# Mutating a minibinder against phosphohistidine phosphatase

Target, phosphohistidine phosphatase: MARTRRLTLIRHAKAEDPRSAEDHERALTQNGAADARALGHWLKAQGISPSEVFCSTSVRTRETWAGIVEASGIGGLVENDRRIYLAHPQTLIEVLREASEHTSDLVLVGHSPGVPLLAGLLADGQGDEAALSALEDGFPTCTAAVLAVEVDWADTAPGTARLTALHTARS

Starting binder, 81 residues: QELTEEEREKVKERFRRSIKIAAKEYKKYDGDDDDGEISREALIDYMYYFLDWMVEIFGGYRDDDLRDKLREILEEVLKNL

This is the structural model for those sequences.
Amino acid sequence: MARTRRLTLIRHAKAEDPRSAEDHERALTQNGAADARALGHWLKAQGISPSEVFCSTSVRTRETWAGIVEASGIGGLVENDRRIYLAHPQTLIEVLREASEHTSDLVLVGHSPGVPLLAGLLADGQGDEAALSALEDGFPTCTAAVLAVEVDWADTAPGTARLTALHTARS
Amino acid sequence: QELTEEEREKVKERFRRSIKIAAKEYKKYDGDDDDGEISREALIDYMYYFLDWMVEIFGGYRDDDLRDKLREILEEVLKNL
Repeated sequence: MARTRRLTLIRHAKAEDPRSAEDHERALTQNGAADARALGHWLKAQGISPSEVFCSTSVRTRETWAGIVEASGIGGLVENDRRIYLAHPQTLIEVLREASEHTSDLVLVGHSPGVPLLAGLLADGQGDEAALSALEDGFPTCTAAVLAVEVDWADTAPGTARLTALHTARS
Repeated sequence: QELTEEEREKVKERFRRSIKIAAKEYKKYDGDDDDGEISREALIDYMYYFLDWMVEIFGGYRDDDLRDKLREILEEVLKNL
């Protein structure tokens, strides 16, 4: 059976002013919601179709994924996991390692700086040169990093993936 | 077991790449043009936590030489923020 696996790491779309609500409860702006829908279209065009989705429990990450689903019809079993909320890369790796051995296409929706740091650690300089360079230039809201994962999910670690694309969605 | 000098250089390069990524996110928190997810002080604490974690997983818990080398990289980056 083929062991090709795809991981898509997403930073949530633009959220309301940090002082407008408790951080965990901040919702997307109208522009953020539009960007999430644009990201959905892009993901569909790439053929990304996850069976599992790990999503931070914050409102802004959940609304980002909802906008993606609304625009694209992309499905998957969504697991809202508090551990992803503002997580360090170590915790994100532990979460990734819990994916089903049968999952070949996985999405994680999280936050900066953990998500871009995780992308950089997993790729460890391996992948598309333009995407690798762009990763060091910033990871704005509503950015997706797409990685080819070279190991079983349980063995995910620094250097076990290649970065194949980096896309920032704007409506 | 202690890292060879070549292995230490690989960890330093990996850390340098990571801290460049974090530094770009730090610049966004310096203005009002994006969502602030953590405070400036919390981001700096995050970067020191990340340094400690890198030392732990690659060099072992008490590898003070590796820690000093990574701290030099981080503090150089912080000077330019």

The target site included a polar pocket lined by Arg11, His12, Arg60, His111 and Ser112. Beside it lay a nonpolar surface formed by Pro89, Pro113, Pro116, Leu117, Leu121 and Leu135, bordered by the acidic Asp124, Glu136 and Asp137. The binder faced this site with two helices and the loop between them.

All structures and outcomes below were computed with a structural model, and remain plausible predictions untested by experiment.

## Trial 1: Lys24 to Thr

Lys24, in the binder's first helix, rested against target Asp137 and Gly138. With Thr there, the predicted grip on the target was about as tight as before, and the starting design remained the running best. Thr24 still met target Asp137 and hydrogen-bonded to the backbone of Glu136, apparently an even exchange.

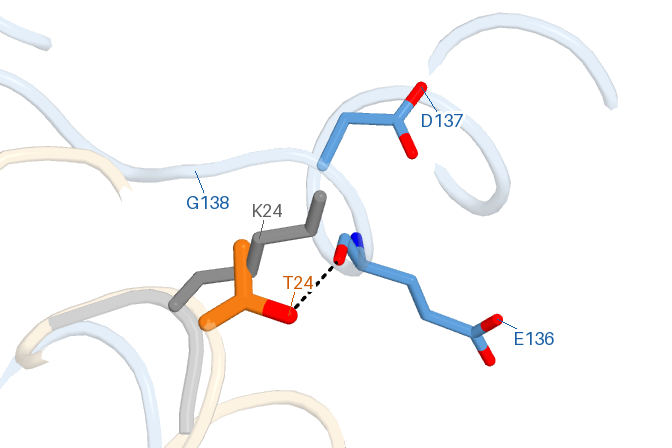
Lys24 to Thr, with the old side chain gray, the new one orange, and target Glu136, Asp137 and Gly138 blue. Only one of the repeated predictions is pictured each time, with dashes for its possible hydrogen bonds; some don't hold up in repeat predictions, and the text doesn't count them.

## Trial 2: Arg14 to Lys, Glu37 to Phe, Tyr49 to His, Phe58 to Leu

The binder's loop residue Glu37 reached into the pocket, pairing with target Arg60 and hydrogen-bonding to His12. Binder Arg14 met target Leu121 and Asp124, Tyr49 met target His88 and Gln90, and Phe58 met target Pro158.

The binding prediction for this set was a loss. Phe37 lay outside the pocket against target Pro113, His49 lacked the bond to target Gln90, and Leu58 made no lasting contact. Removing a carboxylate from a basic pocket was a plausible cause, although it was not isolated.

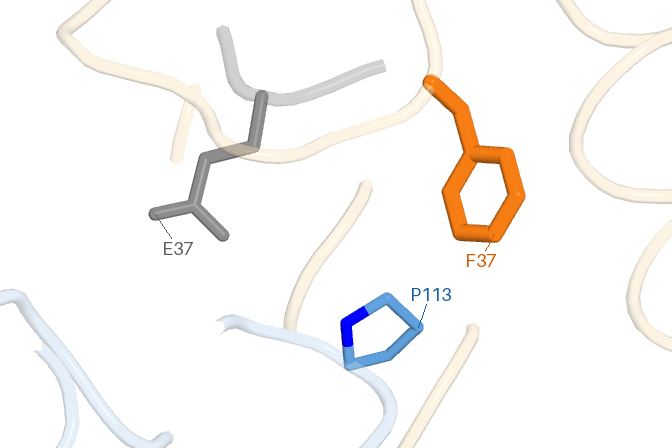
Glu37 to Phe near target Pro113, with the old binder superimposed on the new pose.

## Trial 3: Ala22 to Leu

Ala22, in the binder's first helix, only grazed target Leu117. With Leu, modelled binding improved over the running best, and the mutation was carried forward. Leu22 reached target Pro113 and Leu117, probably filling nonpolar space that a methyl group had left open.

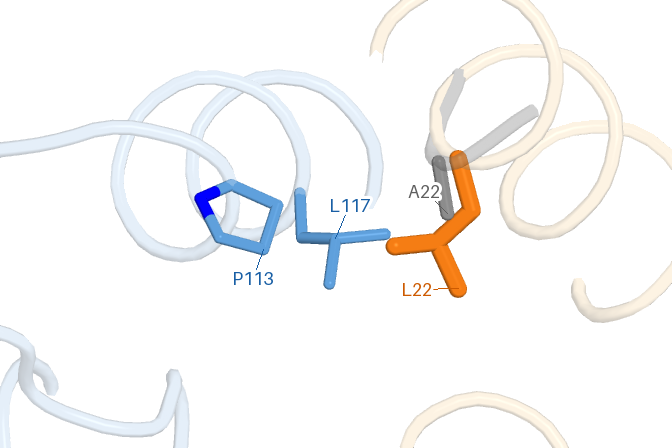
Ala22 to Leu beside target Pro113 and Leu117.

## Trial 4: Arg14 to Lys, Lys20 to Ser, Glu25 to Leu, Gly36 to Ile

Arg14, Lys20 and Glu25 of the binder's first helix formed salt bridges with target Asp124, Glu136 and Arg11, respectively. Binder Gly36 brushed target Pro18 and Arg26.

Predicted affinity after these mutations stood below that of the running best. Binder Lys14 preserved its bridge, but Ser20 and Ile36 had no stable partners, and Leu25 kept only its contact with target Pro113. The lost charge pairs may have contributed.

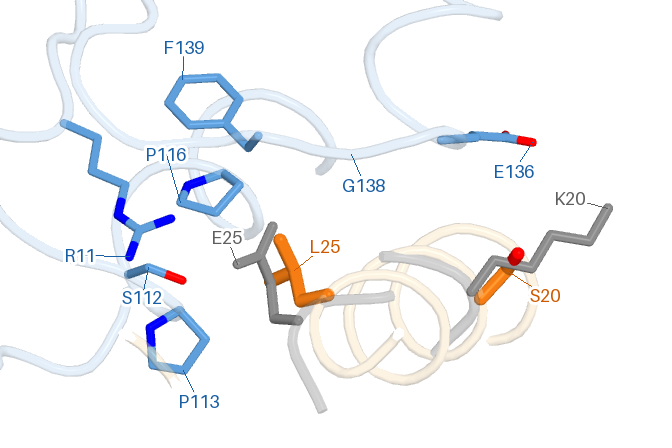
Glu25 to Leu and Lys20 to Ser, with target residues including Arg11, Ser112, Pro113 and Glu136.

## Trial 5: Arg14 to Pro, Arg17 to Tyr, Lys24 to Asn, Asp35 to Asn

Binder Arg14 and Arg17 both paired with target Asp124, and Lys24 touched target Asp137. In this running best, binder Asp35 occupied the pocket, bridging to target Arg11 and Arg60.

The model expected binding to fall sharply. Asn35 scarcely reached target Arg11, and neither Pro14 nor Tyr17 could form a salt bridge. Proline may also have strained the helix, so several causes were possible.

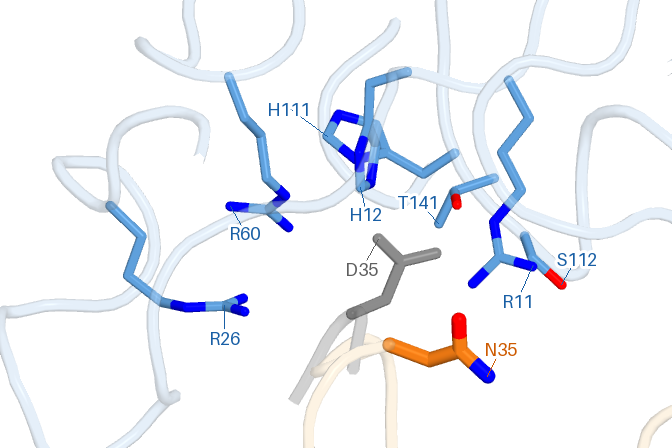
Asp35 to Asn, with target residues including Arg11, His12, Arg60 and Ser112.

## Trial 6: Glu37 to Asp

Although binder Glu37 had begun in the pocket, it held no consistent target contact in the running best. Shortening it to Asp was predicted to stabilize binding, and the mutation was kept.

Asp37 formed salt bridges with target Arg11 and Arg60, and hydrogen bonds with His12, His111 and the backbone of Ser112. Binder Asp35 gave up its bridge to target Arg11. Since Glu and Asp carry the same charge, the gain probably came from geometry, with the shorter chain seating its carboxylate better.

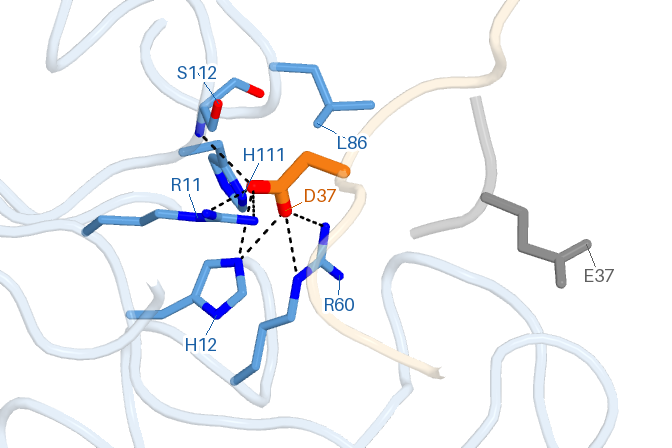
Glu37 to Asp among target Arg11, His12, Arg60, His111 and Ser112, with the old binder superimposed on the new pose.

## Trial 7: Phe50 to Gly

Phe50, in the binder's second helix, covered target Leu117 and Leu121. The Gly variant's predicted grip was looser than before. Gly50 offered no replacement contact, and binder Tyr46 and Tyr49 lost hydrogen bonds. The ring had probably both buried the leucines and steadied its neighbours.

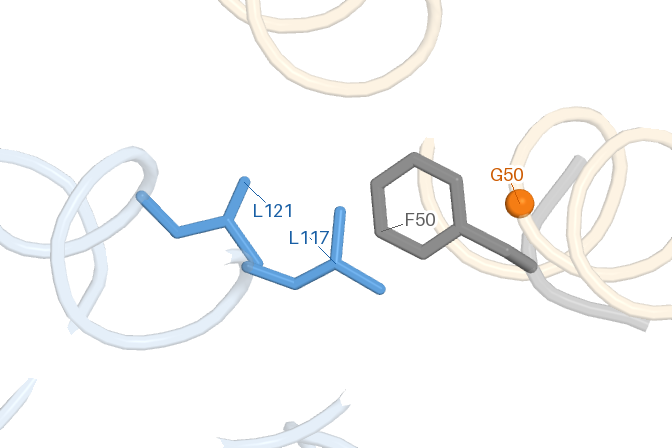
Phe50 to Gly beside target Leu117 and Leu121.

## Trial 8: Arg17 to Phe

Arg17, in the binder's first helix, formed a salt bridge with target Asp124. The computed result for Phe was a loss of binding. The ring lay against target Gly120, Leu135 and Glu136, while binder Lys10 took up a bridge to target Asp124. These gains apparently failed to offset the missing arginine and the loss of binder Asp37's bonds to target Arg11 and His12.

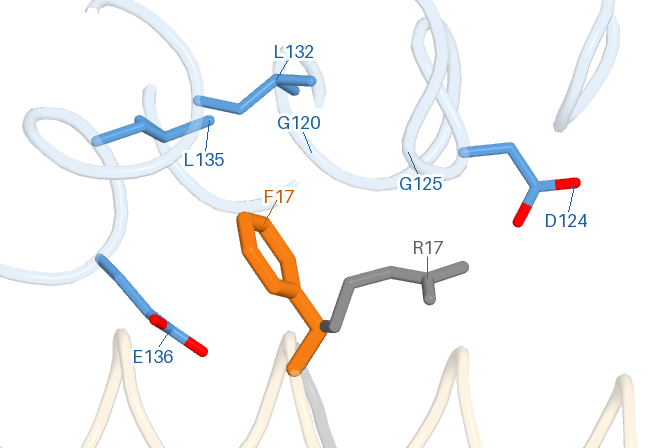
Arg17 to Phe, with target residues including Gly120, Asp124, Leu135 and Glu136.

## Trial 9: Arg17 to Lys, Asp37 to Tyr, Tyr49 to Lys, Trp53 to Tyr

Binder Asp37 filled the pocket, and Arg17 paired with target Asp124. On the second helix, Tyr49 met target His88 and Gln90, while Trp53 spanned target Pro89, Gln90, Ile93 and Leu121.

Modelled binding deteriorated greatly versus the running best. Tyr37 sat outside the pocket by target Pro18, Lys17 made no bridge, and Tyr53 retained only target Gln90. Losses of both charge pairing and nonpolar burial probably contributed.

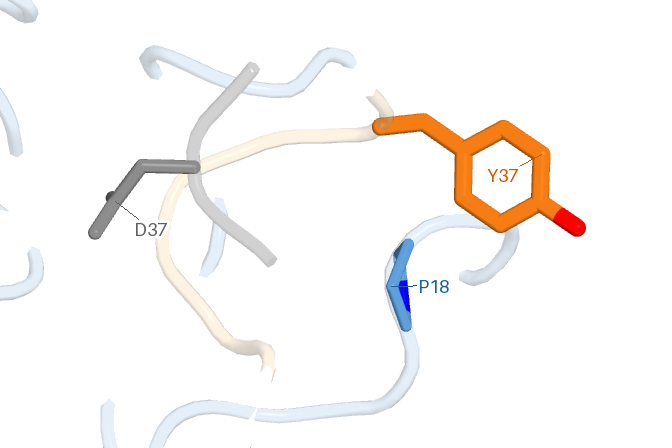
Asp37 to Tyr near target Pro18, with the old binder superimposed on the new pose.

## Trial 10: Ile21 to Glu

Ile21, in the binder's first helix, nestled against target Pro116 and Leu135. With Glu, predicted affinity stood far below that of the running best. Glu21 hardly met target Leu135, and binder Lys20 lost its bridge to target Glu136. A carboxylate is costly to remove from water, which likely made it unsuitable for this nonpolar patch.

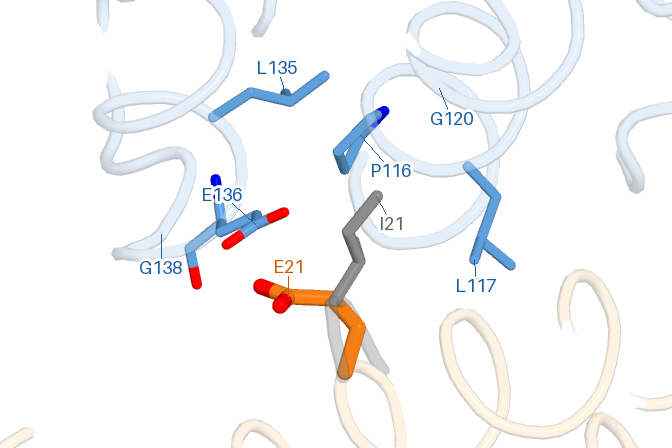
Ile21 to Glu, with target residues including Pro116, Leu135 and Glu136.

## Trial 11: Asp33 to Thr, Asp34 to Asn, Asp35 to Glu, Tyr46 to Glu

Binder Asp33 and Asp34 skimmed the target, while the backbone of Asp35 bonded to target Arg11. Binder Tyr46 lay across target His88, Pro89, Pro113 and Leu117 and bonded to the backbones of Ala87 and Gly114.

The model expected binding to hold roughly steady, leaving the running best unchanged. Glu46 hydrogen-bonded to target His88, and Glu35 paired with target Lys14. Either new polar contacts compensated for the ring, or it mattered less than its footprint suggested.

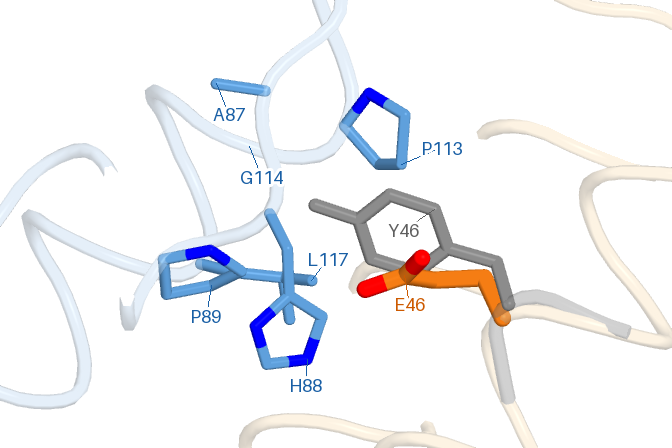
Tyr46 to Glu, with target residues including His88, Pro89, Pro113 and Leu117.

## Trial 12: Ile21 to Val

Binder Ile21, lying against target Pro116 and Leu135, was shortened by one carbon. This mutation was predicted to destabilize binding. Val21 touched target Pro116 and Leu117 but no longer Leu135, suggesting that reach mattered here as well as nonpolar character.

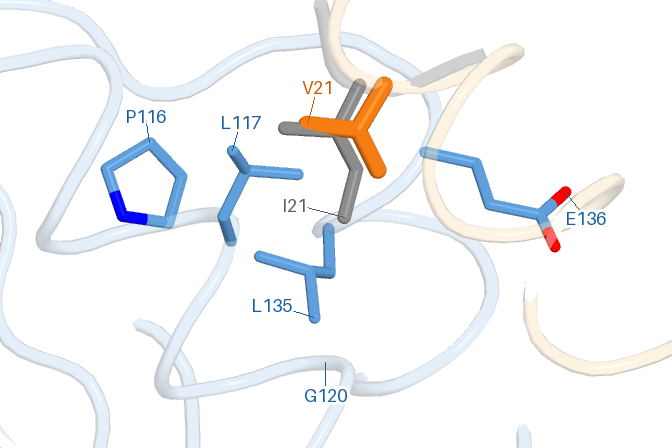
Ile21 to Val, with target residues including Pro116, Leu117 and Leu135.

## Trial 13: Ile38 to Leu

Ile38, in the binder's loop, leaned on target Leu86 and Pro113. The Leu variant's modelled grip was neither clearly tighter nor looser, so Ile stayed. Leu38 kept the same partners, suggesting that either branching pattern fitted.

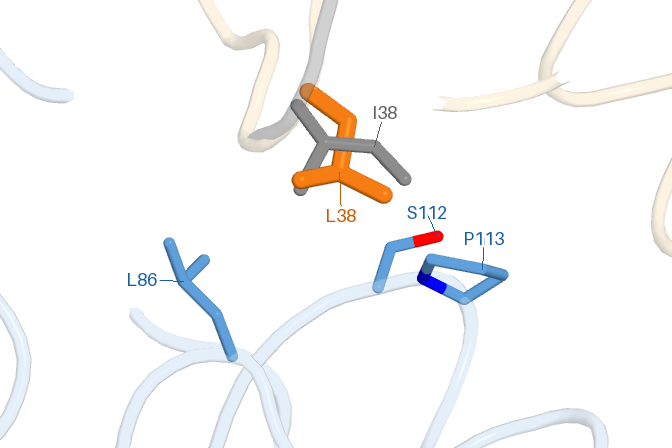
Ile38 to Leu beside target Leu86, Ser112 and Pro113.

## Trial 14: Arg17 to Lys, Tyr46 to Val, Ile57 to Leu, Phe58 to Leu

Binder Arg17 paired with target Asp124, and Tyr46 covered the surface around target Pro89 and Pro113. Binder Phe58 rested on target Pro158, which binder Ile57 only brushed.

The binding prediction was a large loss. Leu57 replaced Phe58 against target Pro158, but Lys17 and Val46 made only glancing contacts. Because Tyr46 had been replaced without net cost in trial 11, its removal could not simply be blamed; the missing salt bridge may also have mattered.

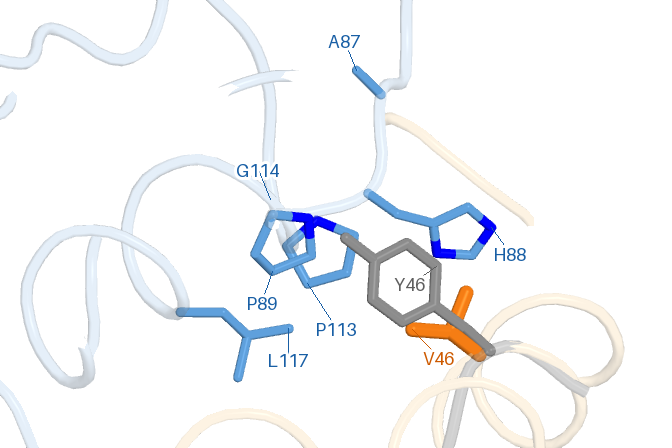
Tyr46 to Val, with target residues including His88, Pro113 and Leu117.

## Trial 15: Leu22 to Ala, Lys24 to Val, Asp34 to Asn, Ile38 to Leu

Binder Leu22 contacted target Pro113 and Leu117, Lys24 met target Asp137, and Ile38 met target Leu86 and Pro113. Binder Asp34 was peripheral.

Computed binding held about steady versus the running best, which was retained. Ala22 and Val24 scarcely reached the target, while Leu38 kept its partners. Given trial 3, a penalty might have been expected, and the contacts did not clearly explain its absence.

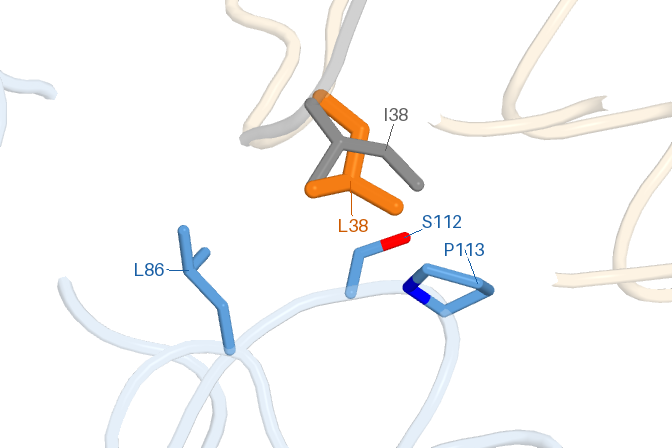
Ile38 to Leu in this combined variant, beside target Leu86, Ser112 and Pro113.

## Trial 16: Phe50 to Tyr

This mutation added a hydroxyl to the binder ring covering target Leu117 and Leu121. Predicted affinity stood about level with that of the running best, and Phe stayed. Tyr50 covered the same leucines, although binder Tyr46 lost its bonds to the target backbone. Together with trial 7, this suggested that the ring's bulk was what counted.

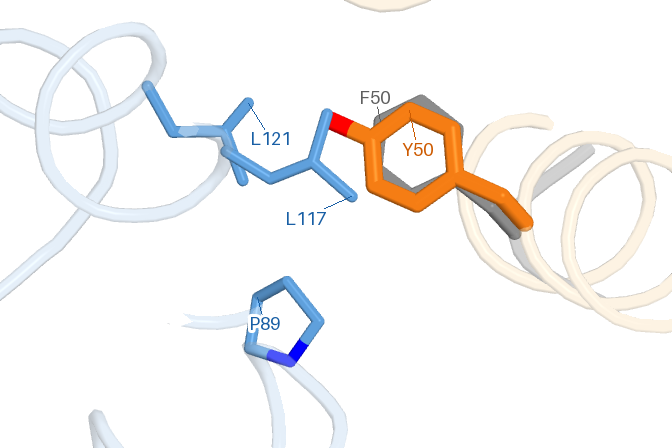
Phe50 to Tyr beside target Pro89, Leu117 and Leu121.

## Trial 17: Leu22 to His

Binder Leu22 sat against target Pro113 and Leu117. For His, the model expected binding to fall steeply. His22 found no lasting target contact. Since the small Ala had been tolerated, the likely difficulty was accommodating a rigid, polar ring at this nonpolar spot.

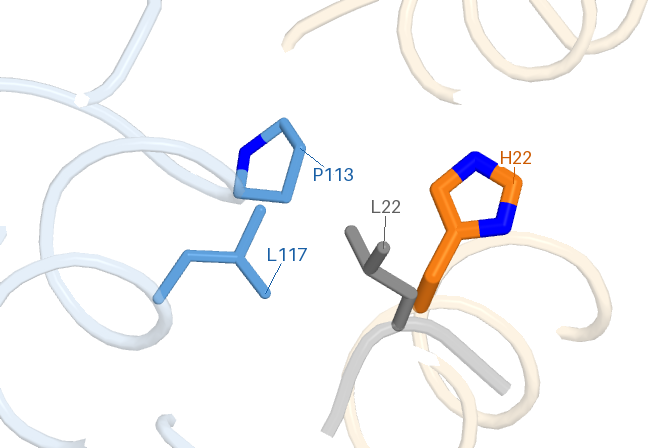
Leu22 to His beside target Pro113 and Leu117.

## Trial 18: Arg14 to Met, Asp33 to Glu, Leu43 to Gln, Tyr49 to Ala

Binder Arg14 paired with target Asp124, and Asp33 grazed target Pro18. On the second helix, Leu43 touched target Pro113, and Tyr49 met target His88 and Gln90.

Together the mutations were predicted to stabilize binding, and all were kept. Met14 lay against target Leu121, Asp124 and Pro158, while binder Arg17 maintained its salt bridge. Glu33, Gln43 and Ala49 made little or no contact. Methionine's added burial was a plausible explanation, but no variant tested it alone.

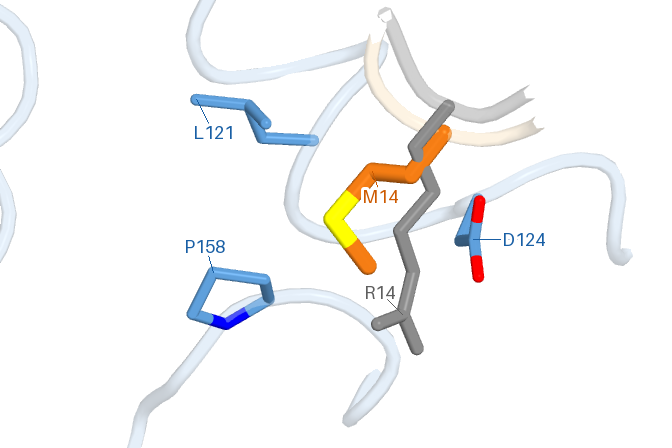
Arg14 to Met beside target Leu121, Asp124 and Pro158.

## The final design

The best design overall combined Ala22 to Leu, Glu37 to Asp and the four mutations of trial 18. It was predicted to bind far better than the starting design, with a confidently modelled interface.

Final sequence: QELTEEEREKVKEMFRRSIKILAKEYKKYDGDEDDGDISREAQIDYMYAFLDWMVEIFGGYRDDDLRDKLREILEEVLKNL

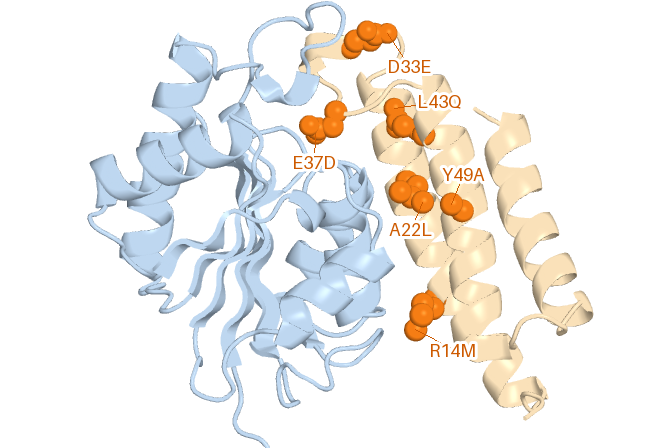
The final complex, with the target pale blue, the binder pale orange and the side chains that differ from the start as orange spheres.

## What this target wants from a binder

The predictions favored a short carboxylate, Asp at binder position 37, in the target's basic pocket. Against the neighbouring nonpolar surface they favored Ile at binder position 21, Leu at 22, Ile or Leu at 38, and Phe or Tyr at 50. At the acidic edge, they favored binder Arg17 paired with target Asp124.

Binder Met14, Glu25, Tyr46, Trp53 and Phe58 also formed part of the interface, but were changed only in combinations, so their individual value remained uncertain. Binder position 24 and the peripheral loop positions 33 and 34 appeared tolerant.

The predictions argued against Glu or the shorter Val at binder position 21, His at 22, Gly at 50 and Phe at 17. Aromatic residues at 37, tried only alongside other mutations, stayed out of the pocket and accompanied weaker predicted binding.